Mutations in a minibinder against a Lacticaseibacillus ABM domain-containing protein

Target sequence: MTNRIQTVFGTQAVLRTLLHNQDQQFLLAPSNHGADYALLDLSGTGKYAMPVSYRPIILTGQVALNEYIHFMHFGLTSDDVAVFEANMAKLIDQRDQYPGVGMMCLMREEGPEVNYMLMTSWLRGSNYFALKTTPAFKPLQAFTNRAASANGYFETGYKVVDPATLN

Starting binder sequence: SEEEEELYRFFEKLRDEFIRRAERILSRSGLSPEEQLEEMAGLQTLFHHRFHRRVARNGLRDFSFQDFLRDILGDELYRRFLRLFQ

Predicted complex (target, then binder):
Amino acid sequence: MTNRIQTVFGTQAVLRTLLHNQDQQFLLAPSNHGADYALLDLSGTGKYAMPVSYRPIILTGQVALNEYIHFMHFGLTSDDVAVFEANMAKLIDQRDQYPGVGMMCLMREEGPEVNYMLMTSWLRGSNYFALKTTPAFKPLQAFTNRAASANGYFETGYKVVDPATLN
Amino acid sequence: SEEEEELYRFFEKLRDEFIRRAERILSRSGLSPEEQLEEMAGLQTLFHHRFHRRVARNGLRDFSFQDFLRDILGDELYRRFLRLFQ
Repeated sequence: MTNRIQTVFGTQAVLRTLLHNQDQQFLLAPSNHGADYALLDLSGTGKYAMPVSYRPIILTGQVALNEYIHFMHFGLTSDDVAVFEANMAKLIDQRDQYPGVGMMCLMREEGPEVNYMLMTSWLRGSNYFALKTTPAFKPLQAFTNRAASANGYFETGYKVVDPATLN
Repeated sequence: SEEEEELYRFFEKLRDEFIRRAERILSRSGLSPEEQLEEMAGLQTLFHHRFHRRVARNGLRDFSFQDFLRDILGDELYRRFLRLFQ
């Protein structure tokens, strides 16, 4: 398991100049027009000026080109840590039951604050949105609400760019 | 209110720091073009992440970082910033 996951944000043009490891770096196109692209680096060895760095806690599955990726950011308190991680472990243990699922990765943002990121990938965005209508999503929804009432919750969606389609 | 005042001060500090760092990167003669892009990507990453976490803490959604950046930098510096990413 990698010991660090890094993300960098910017325009497509800038981020593609940072792609040097095609197996462990992924260029992510934003779902919202005008939003930033992301570069996701799973290697743990990326050299970036000021990346957002995470320590993976649970990582299962794989990311593939042309898949949908969803980032969920939870700003919690220290009182939430044990319950949150237990509930996310339960959600992730059932990964193979979710249609179209790829990677599921729970990670802790490096730094003094209690900030988590849950990264999930899917064959299609519709697979993720279908999950949101199931009982399996209830614990996750509860923590999005709890984070929103604590230190904040936000989410972003992306599509993994196939480098062969870049000019 | 006190919350609005703190958010305003956060945005002012974010703006001042972004402008200062962006100007330093753009004016530094010792950086190769690739090093400038790496530094600007790093700067954008830091500000993107700090911005979204802060607006999320204040319950704001659908707030565009690019619109915020345009508002705080002004047209001239924003256009120079965008050209660096072309």

All structures and outcomes below were computed rather than measured, and remain unverified predictions.

Trial 1. With p.Gln66Lys/p.Phe85Tyr, predicted affinity fell. In the starting binder, Gln66 in helix 3 hydrogen-bonded to target Asp36, and Phe85 in helix 4 rested against target Thr11 and Val14. The variant could not be placed reliably on the target, and neither mutation could be blamed alone. The starting binder remained the working design.

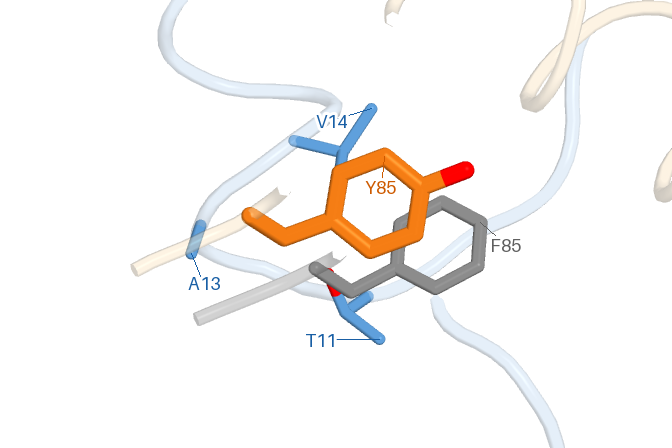
Binder p.Phe85Tyr near target Thr11, Ala13 and Val14, with the old side chain gray, the new one orange and target residues blue. Throughout, dashed lines are the polar contacts of just the one model drawn; a bond that most other predictions lack is treated as absent in the text.

Trial 2. The mutation p.Thr45Ser lowered predicted affinity. Thr45, in helix 2, nestled among target Val8, Phe9 and Pro51 and hydrogen-bonded to the Phe9 backbone. Serine keeps the hydroxyl but lacks the methyl group, which probably helped fill this site. No dependable binding arrangement emerged, and Thr45 stayed.

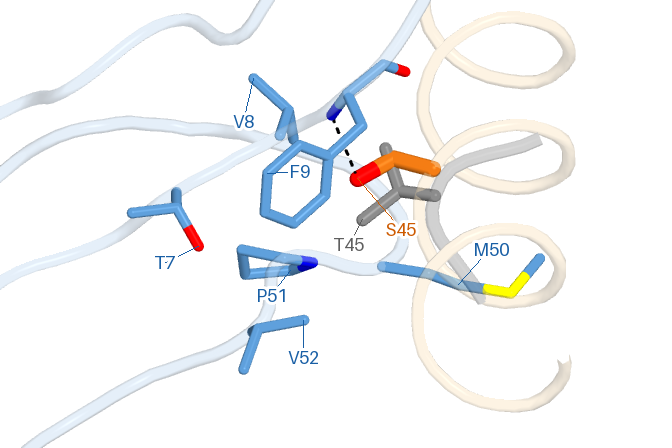
Binder p.Thr45Ser near target Val8, Phe9 and Pro51.

Trial 3. On introducing p.His48Phe, predicted affinity rose sharply. His48, in helix 2, had touched target Phe9 and Asp36, hydrogen-bonding to the latter. Phenylalanine kept these neighbours without the bond, and its nonpolar ring probably suited Phe9 better. Binder helix 1 also engaged: Tyr8 met target Asn32, Phe11 met Asp36, and Arg15 formed a salt bridge with Asp36. These gains apparently outweighed contacts lost by binder Leu46, Gln66 and Phe85. The variant became the working design.

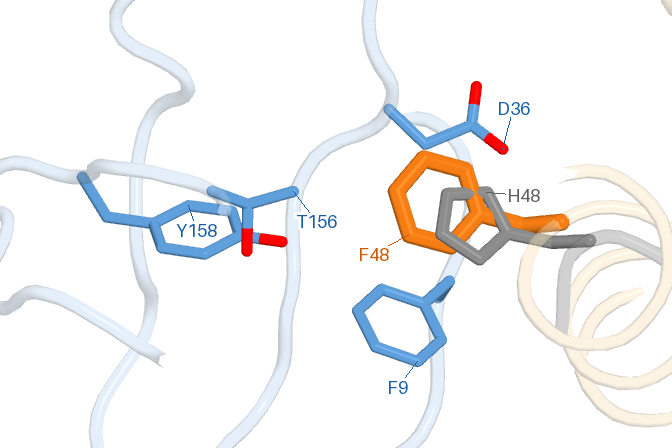
Binder p.His48Phe beside target Phe9 and Asp36.

Trial 4. The pair p.Leu37Gln/p.His49Met brought a large fall in predicted affinity. In helix 2, Leu37 had leaned on target Thr17, while His49 contacted target Val52 and hydrogen-bonded to Glu109. Glutamine made the first position polar, and methionine could not replace the histidine's bond. Either might explain why the modelled complex became uncertain, and neither was kept.

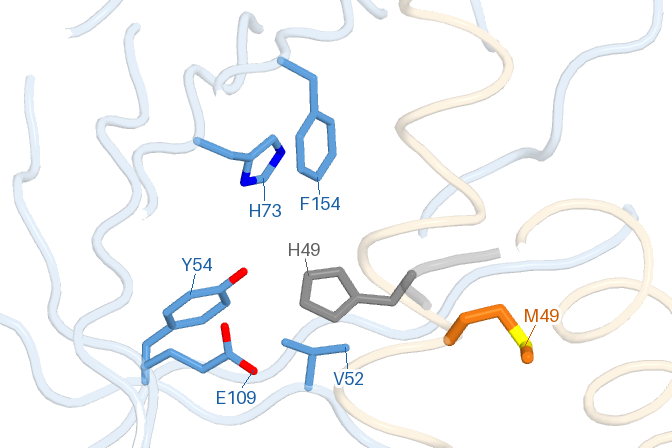
Binder p.His49Met near target Val52, Tyr54 and Glu109.

Trial 5. Predicted affinity fell steeply with p.Arg15Tyr. From helix 1, Arg15 had hydrogen-bonded to the backbone of target Gly34 and paired with the charge of Asp36. Uncharged tyrosine cannot form that salt bridge, a likely reason the variant found no convincing placement. Arg15 was retained.

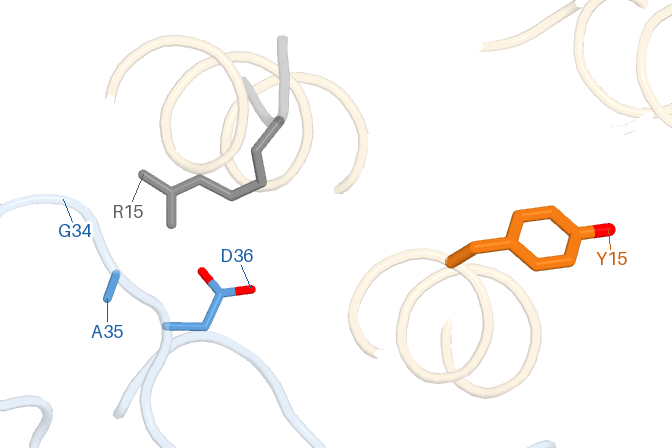
Binder p.Arg15Tyr by target Gly34, Ala35 and Asp36, with the variant overlaid on the earlier design's pose.

Trial 6. With p.Leu37Ile/p.Glu38Asn, predicted affinity rose. Ile37 preserved the leucine's contact with target Thr17. Its helix 2 neighbour Glu38 had only grazed target Leu18 and Ala49, whereas Asn38 hydrogen-bonded to the backbone of target Lys47 and Ala49 and lay against Tyr48. Binder Met40 also reached target Val14. A short, neutral amide plausibly suited this loop, though the mutations were not tested separately. Both entered the working design.

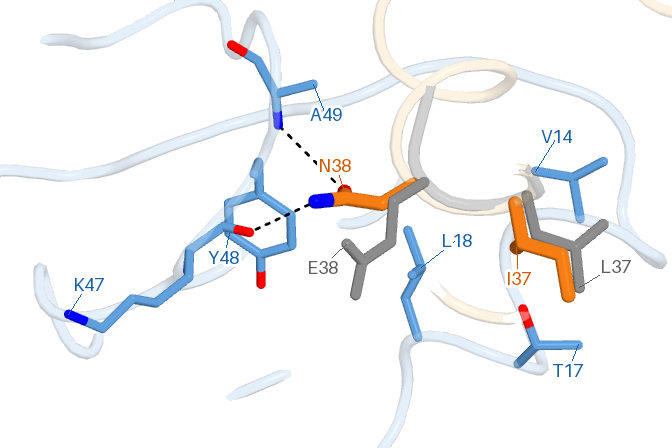
Binder p.Leu37Ile/p.Glu38Asn near target Thr17, Lys47, Tyr48 and Ala49.

Trial 7. After p.Arg57Asp, predicted affinity fell markedly. In the working design, Arg57 of helix 2 formed a salt bridge with target Glu113. The shorter, negative aspartate could not, and merely brushed target Gly152 and Tyr153. Binder Phe11 and Arg15 also lost target Asp36, and Met40 lost Val14, although Phe85 regained it. The charge reversal seemed to unsettle the wider interface and was discarded.

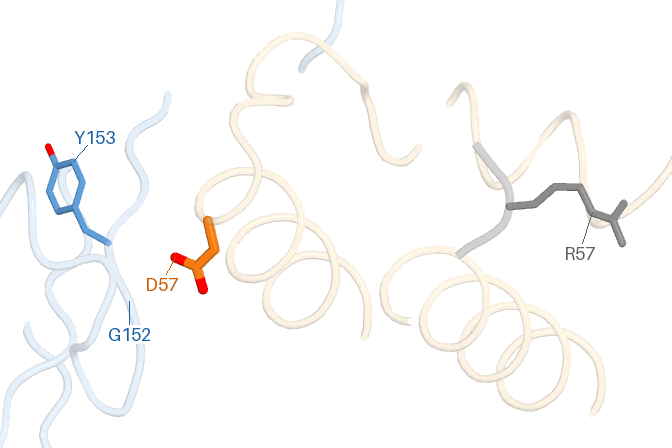
Binder p.Arg57Asp near target Gly152 and Tyr153, with the old binder overlaid on the new pose.

Trial 8. The mutation p.Asn38Ile caused a large fall in predicted affinity. An isoleucine side chain cannot make the hydrogen bonds that Asn38 made to the backbone of target Lys47 and Ala49, and the variant's position on the target was unresolved. This suggested that the loop needed a well-fitted polar partner, and Asn38 stayed.

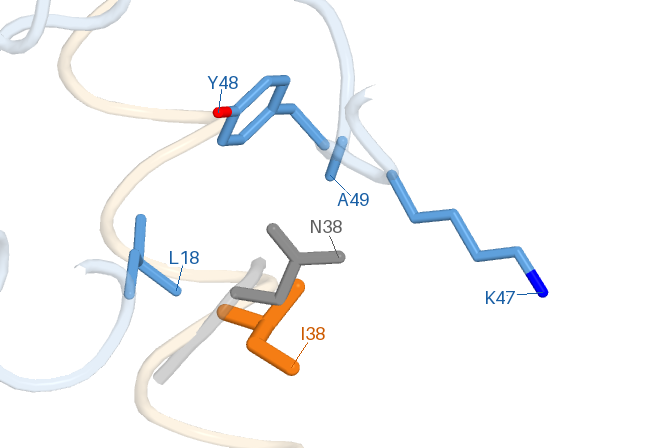
Binder p.Asn38Ile near target Lys47, Tyr48 and Ala49.

Trial 9. For p.Ile19Thr, predicted affinity fell sharply. Ile19, in helix 1, had only skimmed target Thr11, and threonine made no lasting target contact. So small a local loss did not explain the result. Elsewhere, binder Phe11 and Arg15 left target Asp36, which bonded to binder Gln44 and Gln66 instead, and Asn38 traded target Tyr48 for Leu18. Isoleucine may have helped position helix 1, and it was kept.

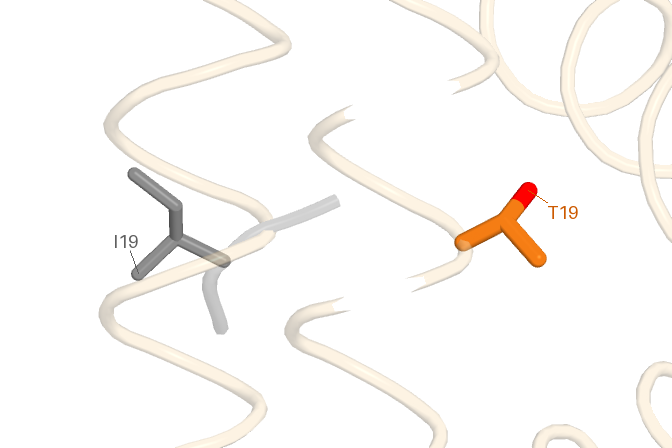
Binder p.Ile19Thr, with the old binder overlaid on the new pose and no target residue close enough to draw.

Trial 10. Introducing p.Ala56Lys made predicted affinity fall. Ala56, in helix 2, sat against target Gly152 and Phe154. Lysine contacted Tyr153 and Phe154 instead, while binder Tyr8 gained target Gly34. The long, charged side chain found no salt bridge and perhaps fitted this strand less well than a methyl group. The working design was unchanged.

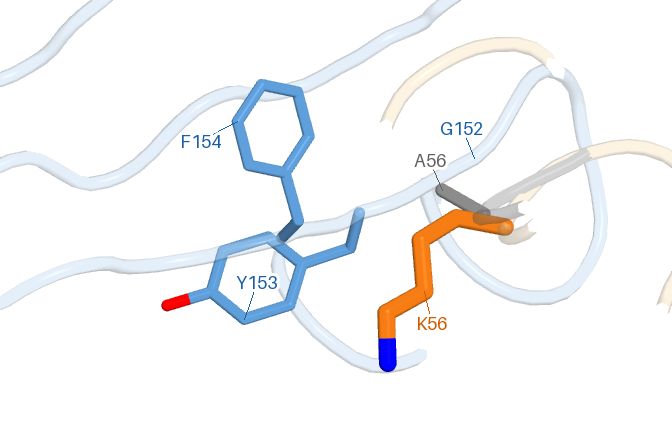
Binder p.Ala56Lys beside target Gly152, Tyr153 and Phe154.

Trial 11. Predicted affinity fell a long way with p.Glu12Gln. Glu12, in helix 1, had rested on target Gly34, but glutamine held no stable target contact. As in trial 9, binder Gln44 and Gln66 replaced Phe11 and Arg15 at target Asp36. Binder Met40 also lost target Val14. The contacts did not reveal why removing this charge mattered so much. Glu12 stayed.

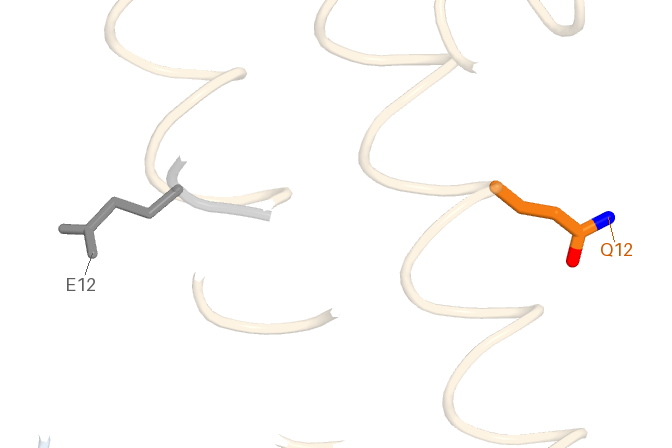
Binder p.Glu12Gln, with the old binder overlaid on the new pose and no target residue near enough to show.

Trial 12. With p.Ala41Met came a fall in predicted affinity. Ala41, in helix 2, lightly touched target Phe9, Val14, Leu15 and Leu18. Methionine made fuller contact, with target Val8, Leu15 and Leu18, but binder Asn38 lost its backbone hydrogen bonds and its contact with target Tyr48. The added bulk probably pushed Asn38 off that loop, so alanine remained in the working design.

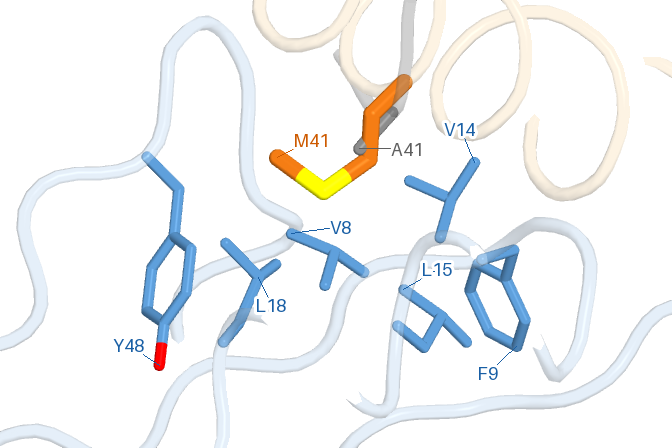
Binder p.Ala41Met among target Val8, Phe9, Leu15 and Leu18.

Trial 13. Under p.Thr45Asn/p.Phe48His, predicted affinity fell heavily. Thr45 and Phe48 had both contacted target Phe9, and the variant yielded no trustworthy complex. Asparagine, like serine, lacks threonine's methyl group, and histidine reversed the mutation from trial 3. Both may have contributed, in unknown shares, and neither was carried forward.

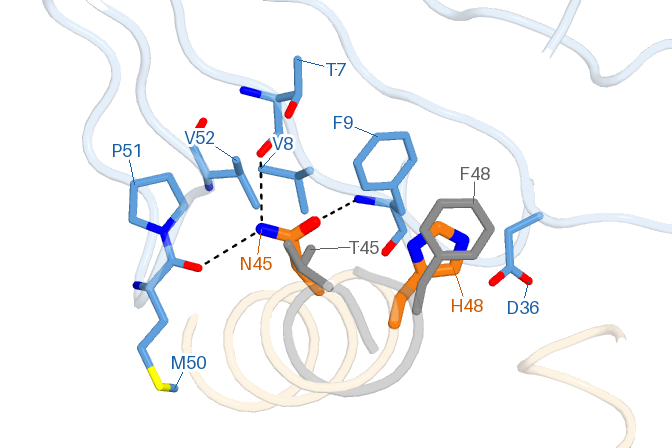
Binder p.Thr45Asn/p.Phe48His near target Val8, Phe9, Asp36 and Pro51.

Trial 14. The mutation p.His52Met raised predicted affinity. At this helix 2 position, histidine and methionine both lay against target Phe154, and the only other difference was that binder Thr45 lost its packing with target Phe9. The contacts alone did not explain the gain, but a flexible, nonpolar side chain may fit the aromatic ring better. Met52 joined the working design.

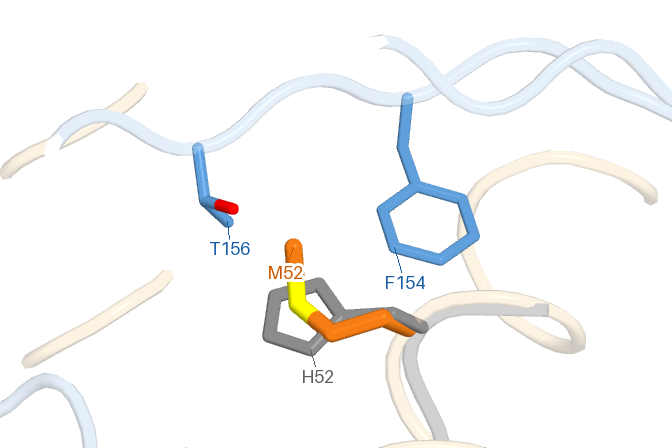
Binder p.His52Met beside target Phe154 and Thr156.

Trial 15. A steep fall in predicted affinity followed p.Tyr8Glu/p.Gly42Ile. In helix 1, Tyr8 had covered target Asn32 and Ala35, whereas glutamate only hydrogen-bonded to Asn32. In helix 2, Ile42 pressed against target Ala49 and Met50, which glycine had scarcely reached. Binder Ile37, Thr45 and Leu46 gained contacts, but Phe11 lost target Asp36, Asn38 lost its bond to Lys47, and Leu43 lost Met50. Either the missing ring or the added bulk could have been responsible, and both mutations were dropped.

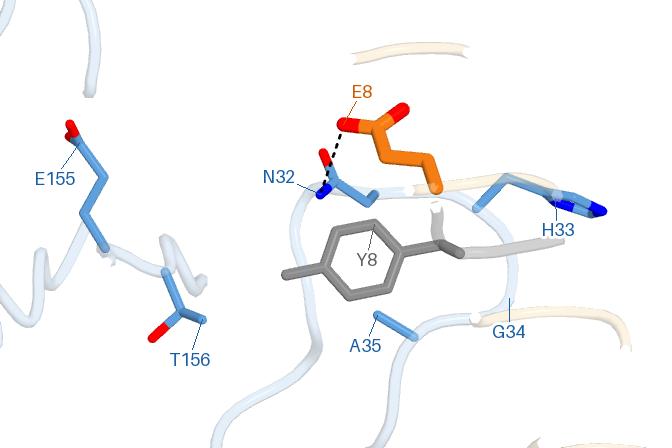
Binder p.Tyr8Glu near target Asn32, Gly34 and Ala35.

Trial 16. With p.Leu46Ala, predicted affinity fell sharply. Leu46, in helix 2, had been in marginal contact with target Met50, and alanine actually sat more firmly against it. However, binder Tyr8 lost target Asn32 and Ala35, and Phe11 lost Asp36, despite gains at binder Asn38, Gln44 and Thr45. The smaller residue may have let the binder shift at the expense of helix 1. Leu46 was retained.

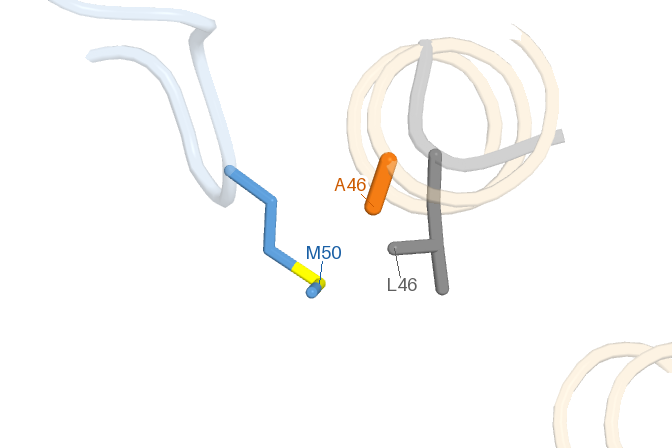
Binder p.Leu46Ala beside target Met50.

The best design came from trial 14 and carried p.Leu37Ile/p.Glu38Asn/p.His48Phe/p.His52Met. Its interface was modelled with confidence, and its predicted affinity was far above that of the starting binder.

Final binder sequence: SEEEEELYRFFEKLRDEFIRRAERILSRSGLSPEEQINEMAGLQTLFFHRFMRRVARNGLRDFSFQDFLRDILGDELYRRFLRLFQ

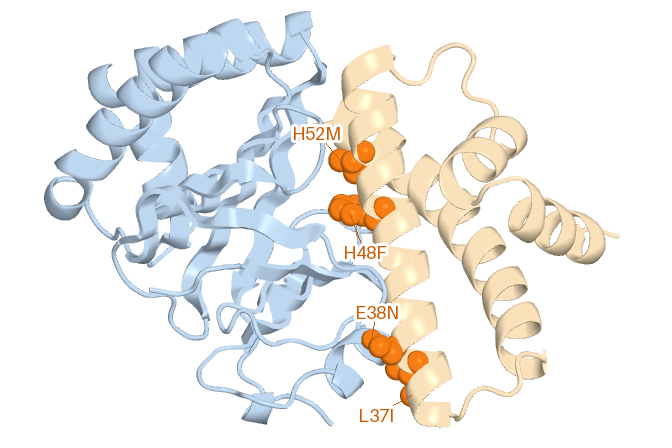
The final complex, with the target pale blue, the binder pale orange and side chains that differ from the start as orange spheres.

The predictions favored an interface carried by binder helix 2. There, they favored Thr45 against target Val8 and the Phe9 backbone, aromatic Phe48 by target Phe9, nonpolar Met52 on target Phe154, and the amide of Asn38 at the target's Lys47 to Ala49 backbone. Positive side chains suited the target's acidic residues, with binder Arg15 at Asp36 and Arg57 at Glu113. Binder His49 and Arg53 engaged target Glu109, though neither was tested alone. Helix 1 supplied further support through Tyr8, Phe11, Glu12 and Arg15 on the target's Asn32 to Asp36 loop.

The predictions disfavored enlarging binder Ala41 or Ala56, shrinking Thr45, Ile19 or Leu46, making position 38 nonpolar, and removing the native charges of Glu12, Arg15 or Arg57. Extra contact at one position often came with losses elsewhere, so the favored designs kept both helix 1 and Asn38 engaged with their target loops.